Reviewing a nanobody against the Ferrovibrio PAS domain-containing protein, mutant by mutant

The target is a PAS domain-containing protein from Ferrovibrio, and the sequence below may be one domain of it. PAS domains are widespread modules often involved in sensing and signalling. The binder is a nanobody of 121 residues, numbered sequentially along the chain. All structures and outcomes here are computed, not measured: each effect comes from comparing how a structure prediction model scores the interfaces. Whether any of these designs really binds is unknown.

Target sequence: MAGQIEATVEIVQRPRLRRLLEYWQARRGDRAMPGRQDIDPLDLSWLLGNISLVDVVHGPDGPRYRFRLVGTRAVQRFGYDPTGRWLDDLPEPAYRQHVAKAYAEVLQRRLPLVERLDMLIDNRTHDYEILRLPLSSDGASIDMILLAADFFNPEI

Starting nanobody: QVQLVESGGGLVQAGGSLRLSCAASGYTDSINIMGWFRQAPGKEREGVAAMLLDFGWTLYADSVKGRFTISRDKGKNTVYLQMDSLKPEDTATYYCAASRNLGGFEDYDHWGQGTQVTVSS

A model of the two together, with the target as the first chain:
């Protein structure tokens, strides 16, 4: 597991994620990043079930992350629906730590990041790419992460 | 258990307007998306409009874009479908639907009983 790297059209391997990255880039225009109001789900109808939205809530003890919305295909592939839950409340400590670090890197670098991951489900390795895109309603504070995962191997 | 109750259907002349409403009640904590579907006799059910309730994302079928508007009362689980410039082709039973997760129109978990909209020429 190599961690996250800056997402570019050349580095993102999955065609649907490359298309999502290009969309994010187009919607931001000359700003650092788009806000949630710049994203039209009609434009993303080809990917909606694979999209998740994570709220970033800034407080005195740092950012907290809440799963606002999880796509139906993401639920089916990962076998768990964290919608409405805070990251801190999920049961698996190693997973919480990995995801918290991944989201913190998005906040620090303020640009799209991509990561390739493996996970074991029912004795089969699932090999996937995940793209994490920062959103900011005010242009200063990141208040949401738009993310999508796409798999290299077929669904079983 | 979630109950969806539609209202506002009826008979209207072509070019006229109607406003449908859908109130959700019961165990609504996990409803994040509400939308409208329609089915005309002899045709398959189709999505019309949908809204991610607390986020403000809206989705419209191409056939109603610019004529129909989905909206909600802030803080309530009631959505509205404002239907303007109605055509005879809009005649159908209109269904309210709700879902927890984002996906295609086939993934909705809860459905109302439907309300009839008839547009006469």

In its modelled pose, the starting nanobody uses all three CDRs on a surface that mixes greasy and charged residues. CDR1 contributes Asn32, which packs against the target's Leu69. CDR2 supplies much of the hydrophobic contact. Leu52 meets the target's Leu69, Phe55 lies against its Arg36, Leu53, Arg68 and Met144, Trp57 covers its Ile39, Pro41 and Leu53, and Leu59 reaches its Leu42, as does the framework residue Lys65. CDR3 is more polar. Arg100 forms a salt bridge with the target's Asp81, Asn101 hydrogen-bonds to the backbone of its Val70 and to Asp81, and Leu102 packs on its Leu48 and Leu69 while pairing backbone to backbone with its Thr72.

The first mutant carries D107S, late in CDR3. Asp107 hydrogen-bonds to the target's Thr72 and packs against it. Incorporating D107S is predicted to reduce affinity, so the running best keeps Asp107. The model gives no reliable placement for the mutant, which leaves the new contacts unknown. A likely reason is that serine is shorter and lacks the negative charge.

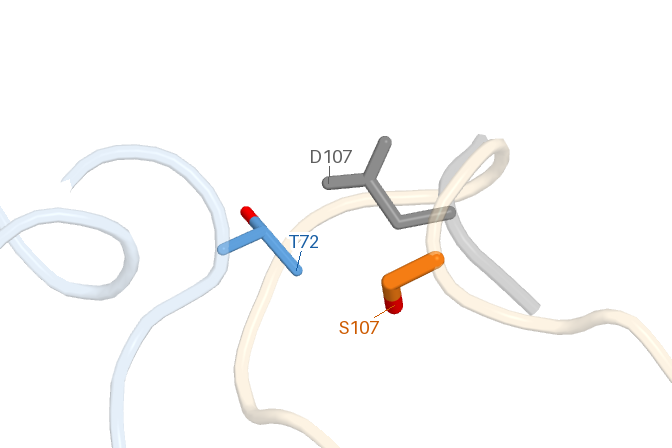
Close-up of D107S, with the old side chain in gray, the new one in orange and the target's Thr72 in blue. Throughout, dashed lines are the polar contacts of just the one model drawn; the text follows the consensus of the predictions, so the two can differ.

The next mutation is F55L, in CDR2. Phe55 packs on the target's Arg36, Leu53, Arg68 and Met144. Predicted outcome of F55L: it leaves the complex with the target about unchanged, and the running best keeps Phe55. Leu55 packs only on Arg68, and the neighboring Asp54 loses its backbone hydrogen bond to that same arginine. These losses would suggest a weaker complex, so the contacts don't explain the result; perhaps a flexible hydrophobic side chain is enough here.

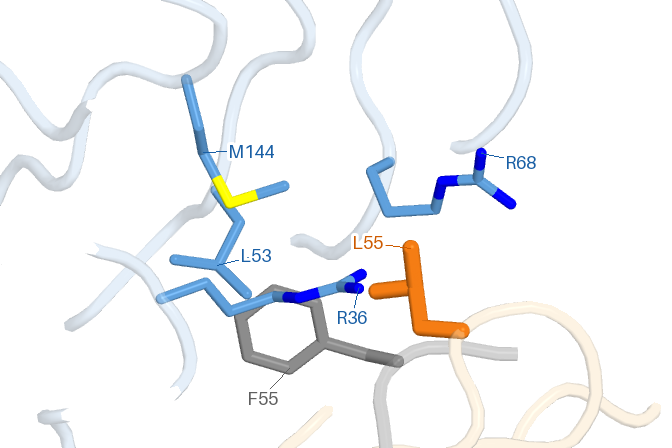
Close-up of F55L with the target's Arg36, Leu53, Arg68 and Met144.

One position earlier in CDR2 comes D54W. Asp54 makes a hydrogen bond from its own backbone to the target's Arg68. I'd call D54W a clear loser for binding the target, with a large predicted drop, and Asp54 stays. No dependable pose emerges for Trp54. The mutation removes a negative charge close to a positively charged target residue, which probably costs favorable electrostatics.

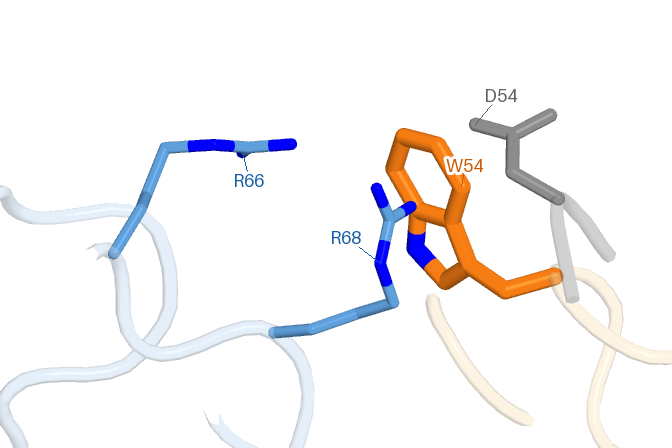
Close-up of D54W with the target's Arg66 and Arg68.

In CDR1, I33T changes a residue that only grazes the target's Leu69. Incorporating I33T is predicted to reduce affinity, and the running best retains Ile33. The mutant's interface can't be read with any certainty. So light a contact explains little, though threonine is more polar than isoleucine and may suit the neighborhood of a leucine less well.

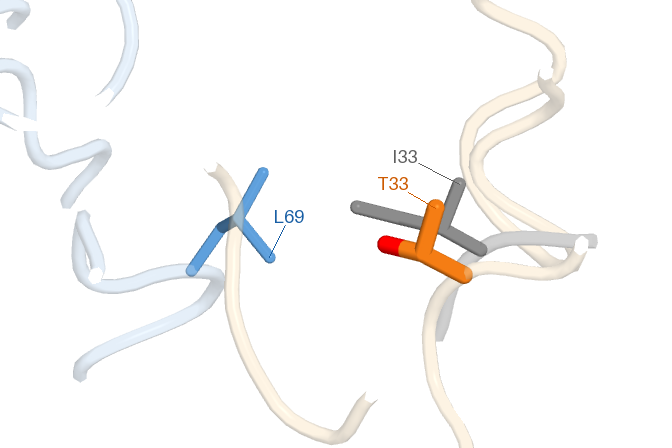
Close-up of I33T with the target's Leu69.

R100H moves to CDR3. Arg100 forms a salt bridge with the target's Asp81 and hydrogen-bonds to the backbone of its Thr83. Predicted outcome of R100H: it destabilizes the complex with the target, and Arg100 is kept. Where His100 settles is unclear from the model. Histidine is shorter and mostly uncharged at neutral pH, so a weakened attraction to Asp81 is the likely cause.

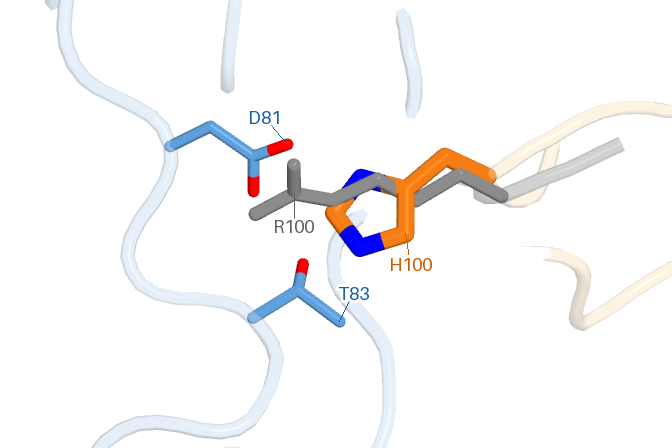
Close-up of R100H with the target's Asp81 and Thr83.

F55I returns to the CDR2 phenylalanine and its packing on the target's Arg36, Leu53, Arg68 and Met144. I'd call F55I a loser for binding the target, as predicted, and Phe55 remains in the running best. The model doesn't settle on a pose for Ile55. Isoleucine is as greasy as leucine, which is roughly neutral here, so losing the aromatic ring can't be the whole story; the stiffer, branched shape of isoleucine may fit less well.

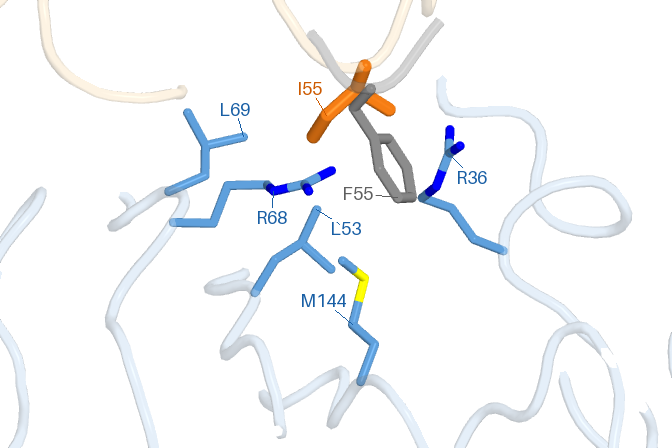
Close-up of F55I with the target's Arg36, Leu53, Arg68, Leu69 and Met144.

N101T alters the CDR3 asparagine, whose side chain hydrogen-bonds to the backbone of the target's Val70 and to its Asp81, while also packing on its Thr72. Incorporating N101T is predicted to reduce affinity by a large margin, and Asn101 is retained. The new contacts can't be assigned with confidence. Threonine can still hydrogen-bond, but it is shorter and has no amide group, so it probably can't replace both polar contacts.

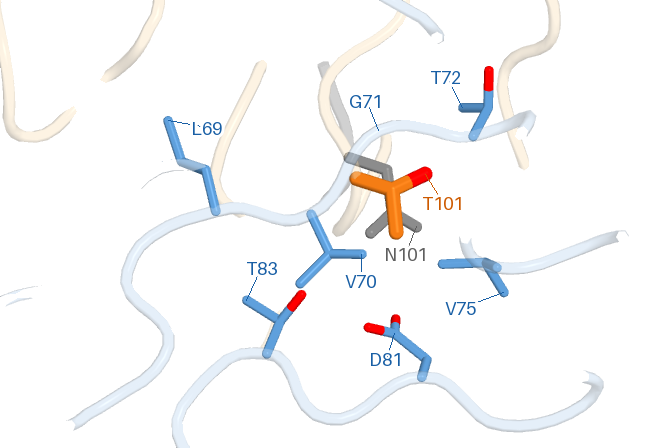
Close-up of N101T with the target's Leu69, Val70, Gly71, Thr72, Val75, Asp81 and Thr83.

R100T revisits the arginine that bridges to the target's Asp81 and bonds to the backbone of its Thr83. Predicted outcome of R100T: it strongly destabilizes the complex with the target, and Arg100 stays once more. The mutant's own arrangement is uncertain. Threonine has neither the positive charge nor the reach of arginine, and losing these likely accounts for the drop.

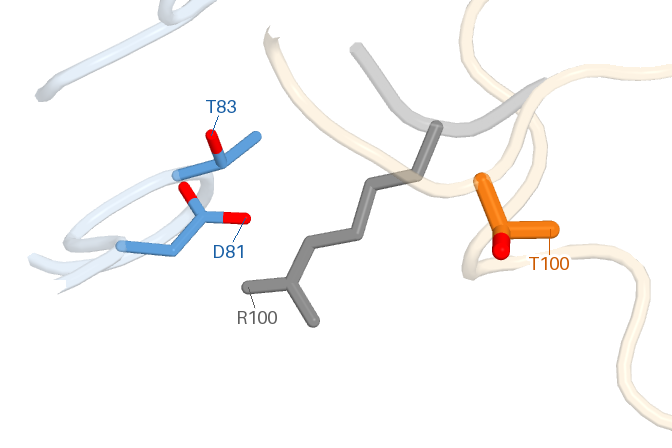
Close-up of R100T, laid onto the earlier design's pose, with the target's Asp81 and Thr83.

T58Y sits in CDR2, where Thr58 lies at the margin, just brushing the target's Asp40 and Pro41. I'd call T58Y a winner for binding the target, with a large predicted gain, and Tyr58 joins the running best. Tyr58 still touches Asp40 and Pro41 only lightly and adds an equally light contact with Leu42. Such small changes don't account for the size of the gain, though a larger aromatic side chain may help at this edge.

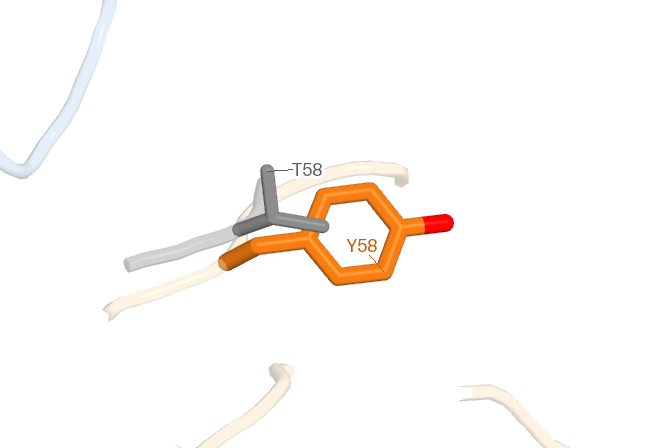
Close-up of T58Y; no target residue is close enough to be drawn.

N101L is made with Tyr58 in place. Here Asn101 hydrogen-bonds to the backbone of the target's Val70 and to its Asp81 and Thr83, and packs on its Thr72. Incorporating N101L is predicted to reduce affinity, and Asn101 holds its place. Leu101 packs on the target's Val70, Thr72 and Val75, and the binder's Leu102 gains contact with its Ile51, but Arg100 no longer packs on its Asp81. Leucine's side chain can't hydrogen-bond, and the added greasy contact probably doesn't repay that loss.

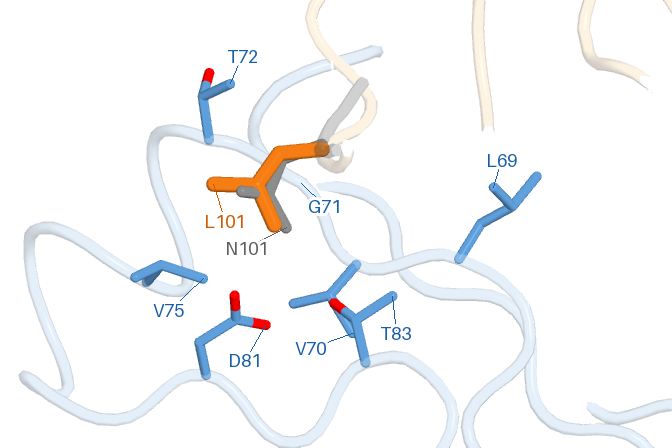
Close-up of N101L with the target's Leu69, Val70, Gly71, Thr72, Val75, Asp81 and Thr83.

D54Q goes back to CDR2, where Asp54 now sits in light contact with the target's Arg36 and Arg68. Predicted outcome of D54Q: it strongly destabilizes the complex with the target, and Asp54 is kept. The model offers no firm position for Gln54. Glutamine is polar but neutral, so the missing negative charge beside two arginines is again a plausible cause.

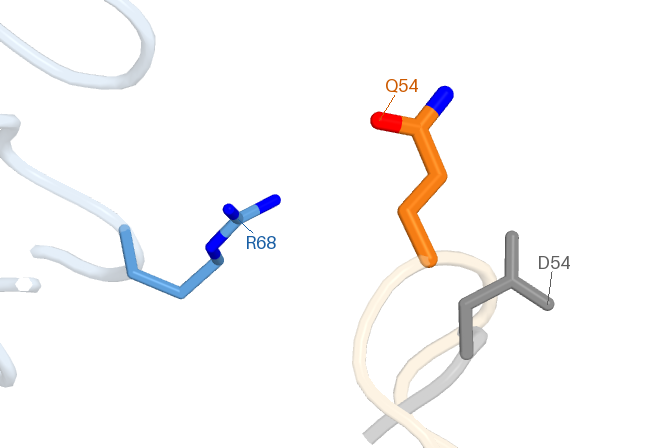
Close-up of D54Q with the target's Arg68.

L102W falls in the middle of CDR3. Leu102 packs on the target's Leu48 and Leu69, and its backbone pairs with that of Val70 and Thr72. I'd call L102W a winner for binding the target, again with a large predicted gain, and Trp102 is carried forward beside Tyr58. Trp102 keeps all of those contacts. Elsewhere, the binder's Asn32 gains hydrogen bonds to the side chain and backbone of the target's Arg68, while its Glu106 loses a salt bridge with the target's Arg73. The broader hydrophobic surface of tryptophan is a likely source of the gain.

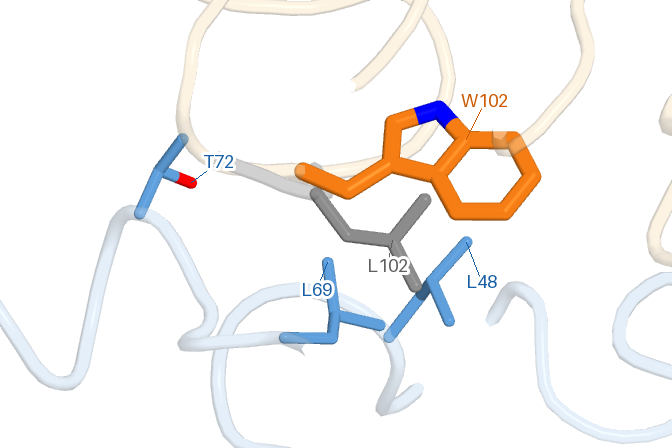
Close-up of L102W with the target's Leu48, Leu69 and Thr72.

G103Q affects the next CDR3 residue. Gly103 passes close to the target's Leu48, Gly49 and Thr72 with only slight contact. Incorporating G103Q is predicted to reduce affinity greatly, and the glycine stays. Gln103 packs on the target's Gly49 and Arg73, so the mutant gains contact yet fares worse. Glycine has no side chain, and there may be little room for one here.

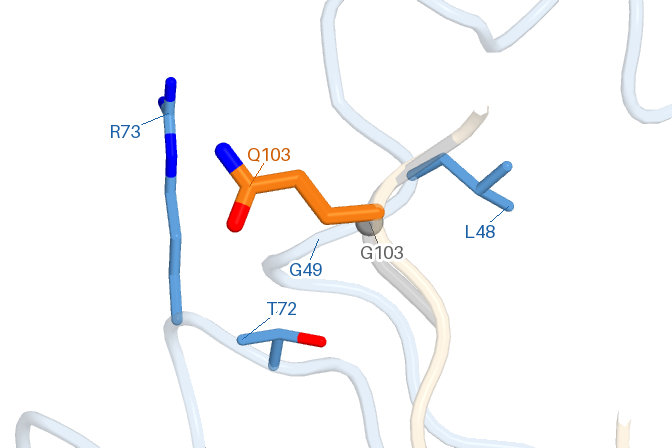
Close-up of G103Q with the target's Leu48, Gly49, Thr72 and Arg73.

W102F exchanges one aromatic for another at the position that packs on the target's Leu48 and Leu69. Predicted outcome of W102F: it destabilizes the complex with the target, and Trp102 remains. Phe102 keeps the packing and backbone pairing and adds contact with the target's Pro41. Around the target's Arg68, however, Asn32 loses its bond to the side chain, Leu52 its packing and Leu53 its backbone hydrogen bond. Phenylalanine is smaller than tryptophan, which may leave this part of the interface less well supported.

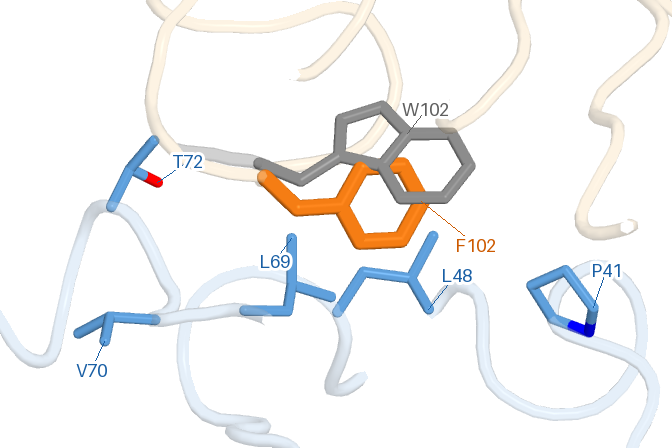
Close-up of W102F with the target's Pro41, Leu48, Leu69, Val70 and Thr72.

L52S changes the CDR2 leucine that packs on the target's Arg68 and Leu69. I'd call L52S a heavy loser for binding the target, by prediction, and Leu52 is retained. Ser52 only skims Leu69. Phe55 gains packing on Leu69 and Asp107 a hydrogen bond to Thr72, but Asn32 and Leu53 both lose their hydrogen bonds to Arg68. Serine is small and polar, so it likely can't fill the space that leucine covers.

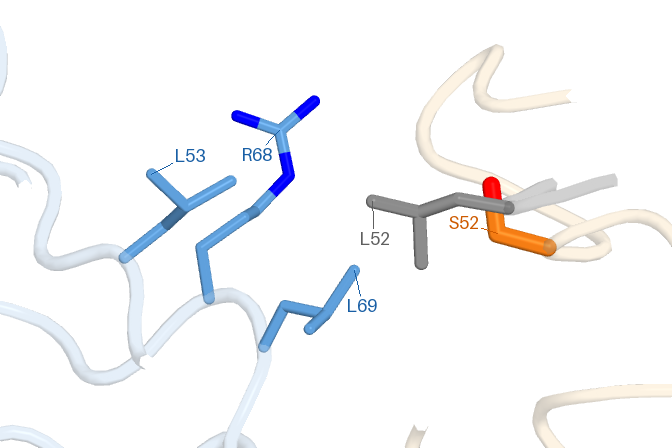
Close-up of L52S with the target's Leu53, Arg68 and Leu69.

Y58W acts on the CDR2 tyrosine, which lightly touches the target's Asp40, Pro41 and Leu42. Incorporating Y58W is predicted to leave affinity about the same, and the running best keeps Tyr58. Trp58 touches the same three residues just as lightly, while Glu106 regains its salt bridge with the target's Arg73, with no visible benefit. Both side chains are large and aromatic, which may be why they are interchangeable here.

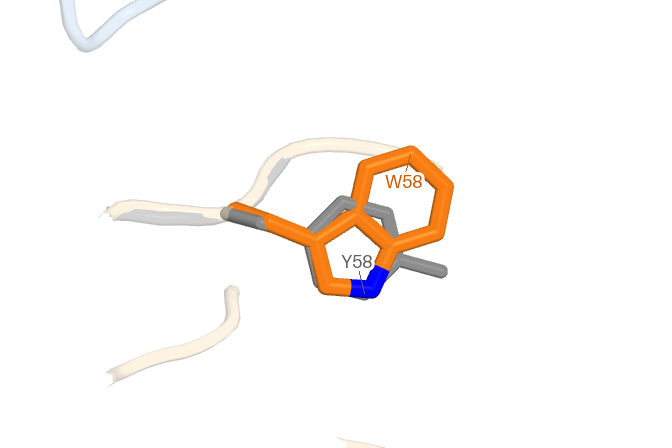
Close-up of Y58W; no target residue is close enough to be drawn.

The overall best is the starting nanobody carrying T58Y+L102W, predicted to be far better than the start.

Final nanobody: QVQLVESGGGLVQAGGSLRLSCAASGYTDSINIMGWFRQAPGKEREGVAAMLLDFGWYLYADSVKGRFTISRDKGKNTVYLQMDSLKPEDTATYYCAASRNWGGFEDYDHWGQGTQVTVSS

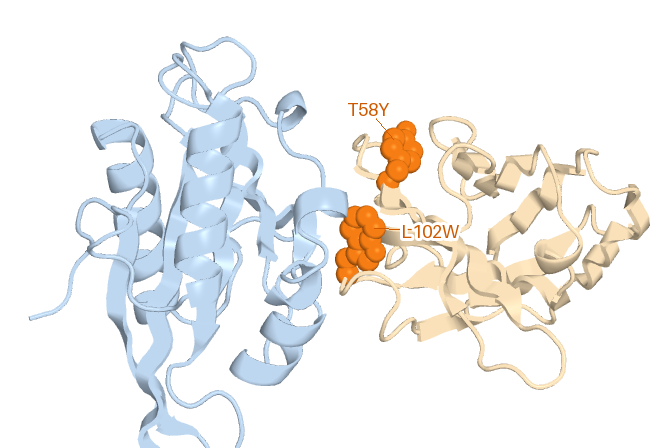
The whole final complex, with the target in pale blue, the binder in pale orange and the side chains that differ from the start as orange spheres.

Taken together, the predictions favor a binder that covers the target's Leu48 and Leu69 with a large aromatic at position 102, where tryptophan outranks both leucine and phenylalanine. They favor a hydrophobic residue at 52, and at 55 phenylalanine or leucine over isoleucine. At 58 they favor tyrosine or tryptophan over threonine, although the contacts there are too light to say why. Polar positions look just as demanding. Arg100 suits the target's Asp81, and neither histidine nor threonine replaces it. Asn101 outranks both threonine and leucine, Asp54 beside the target's arginines outranks tryptophan and glutamine, and Asp107 outranks serine. The predictions also advise against a glutamine side chain at Gly103 and against threonine at Ile33, each on the evidence of a single mutant. Trp57, Leu59 and Lys65 also make contact in the final model, but no mutant probes them, so their importance remains open.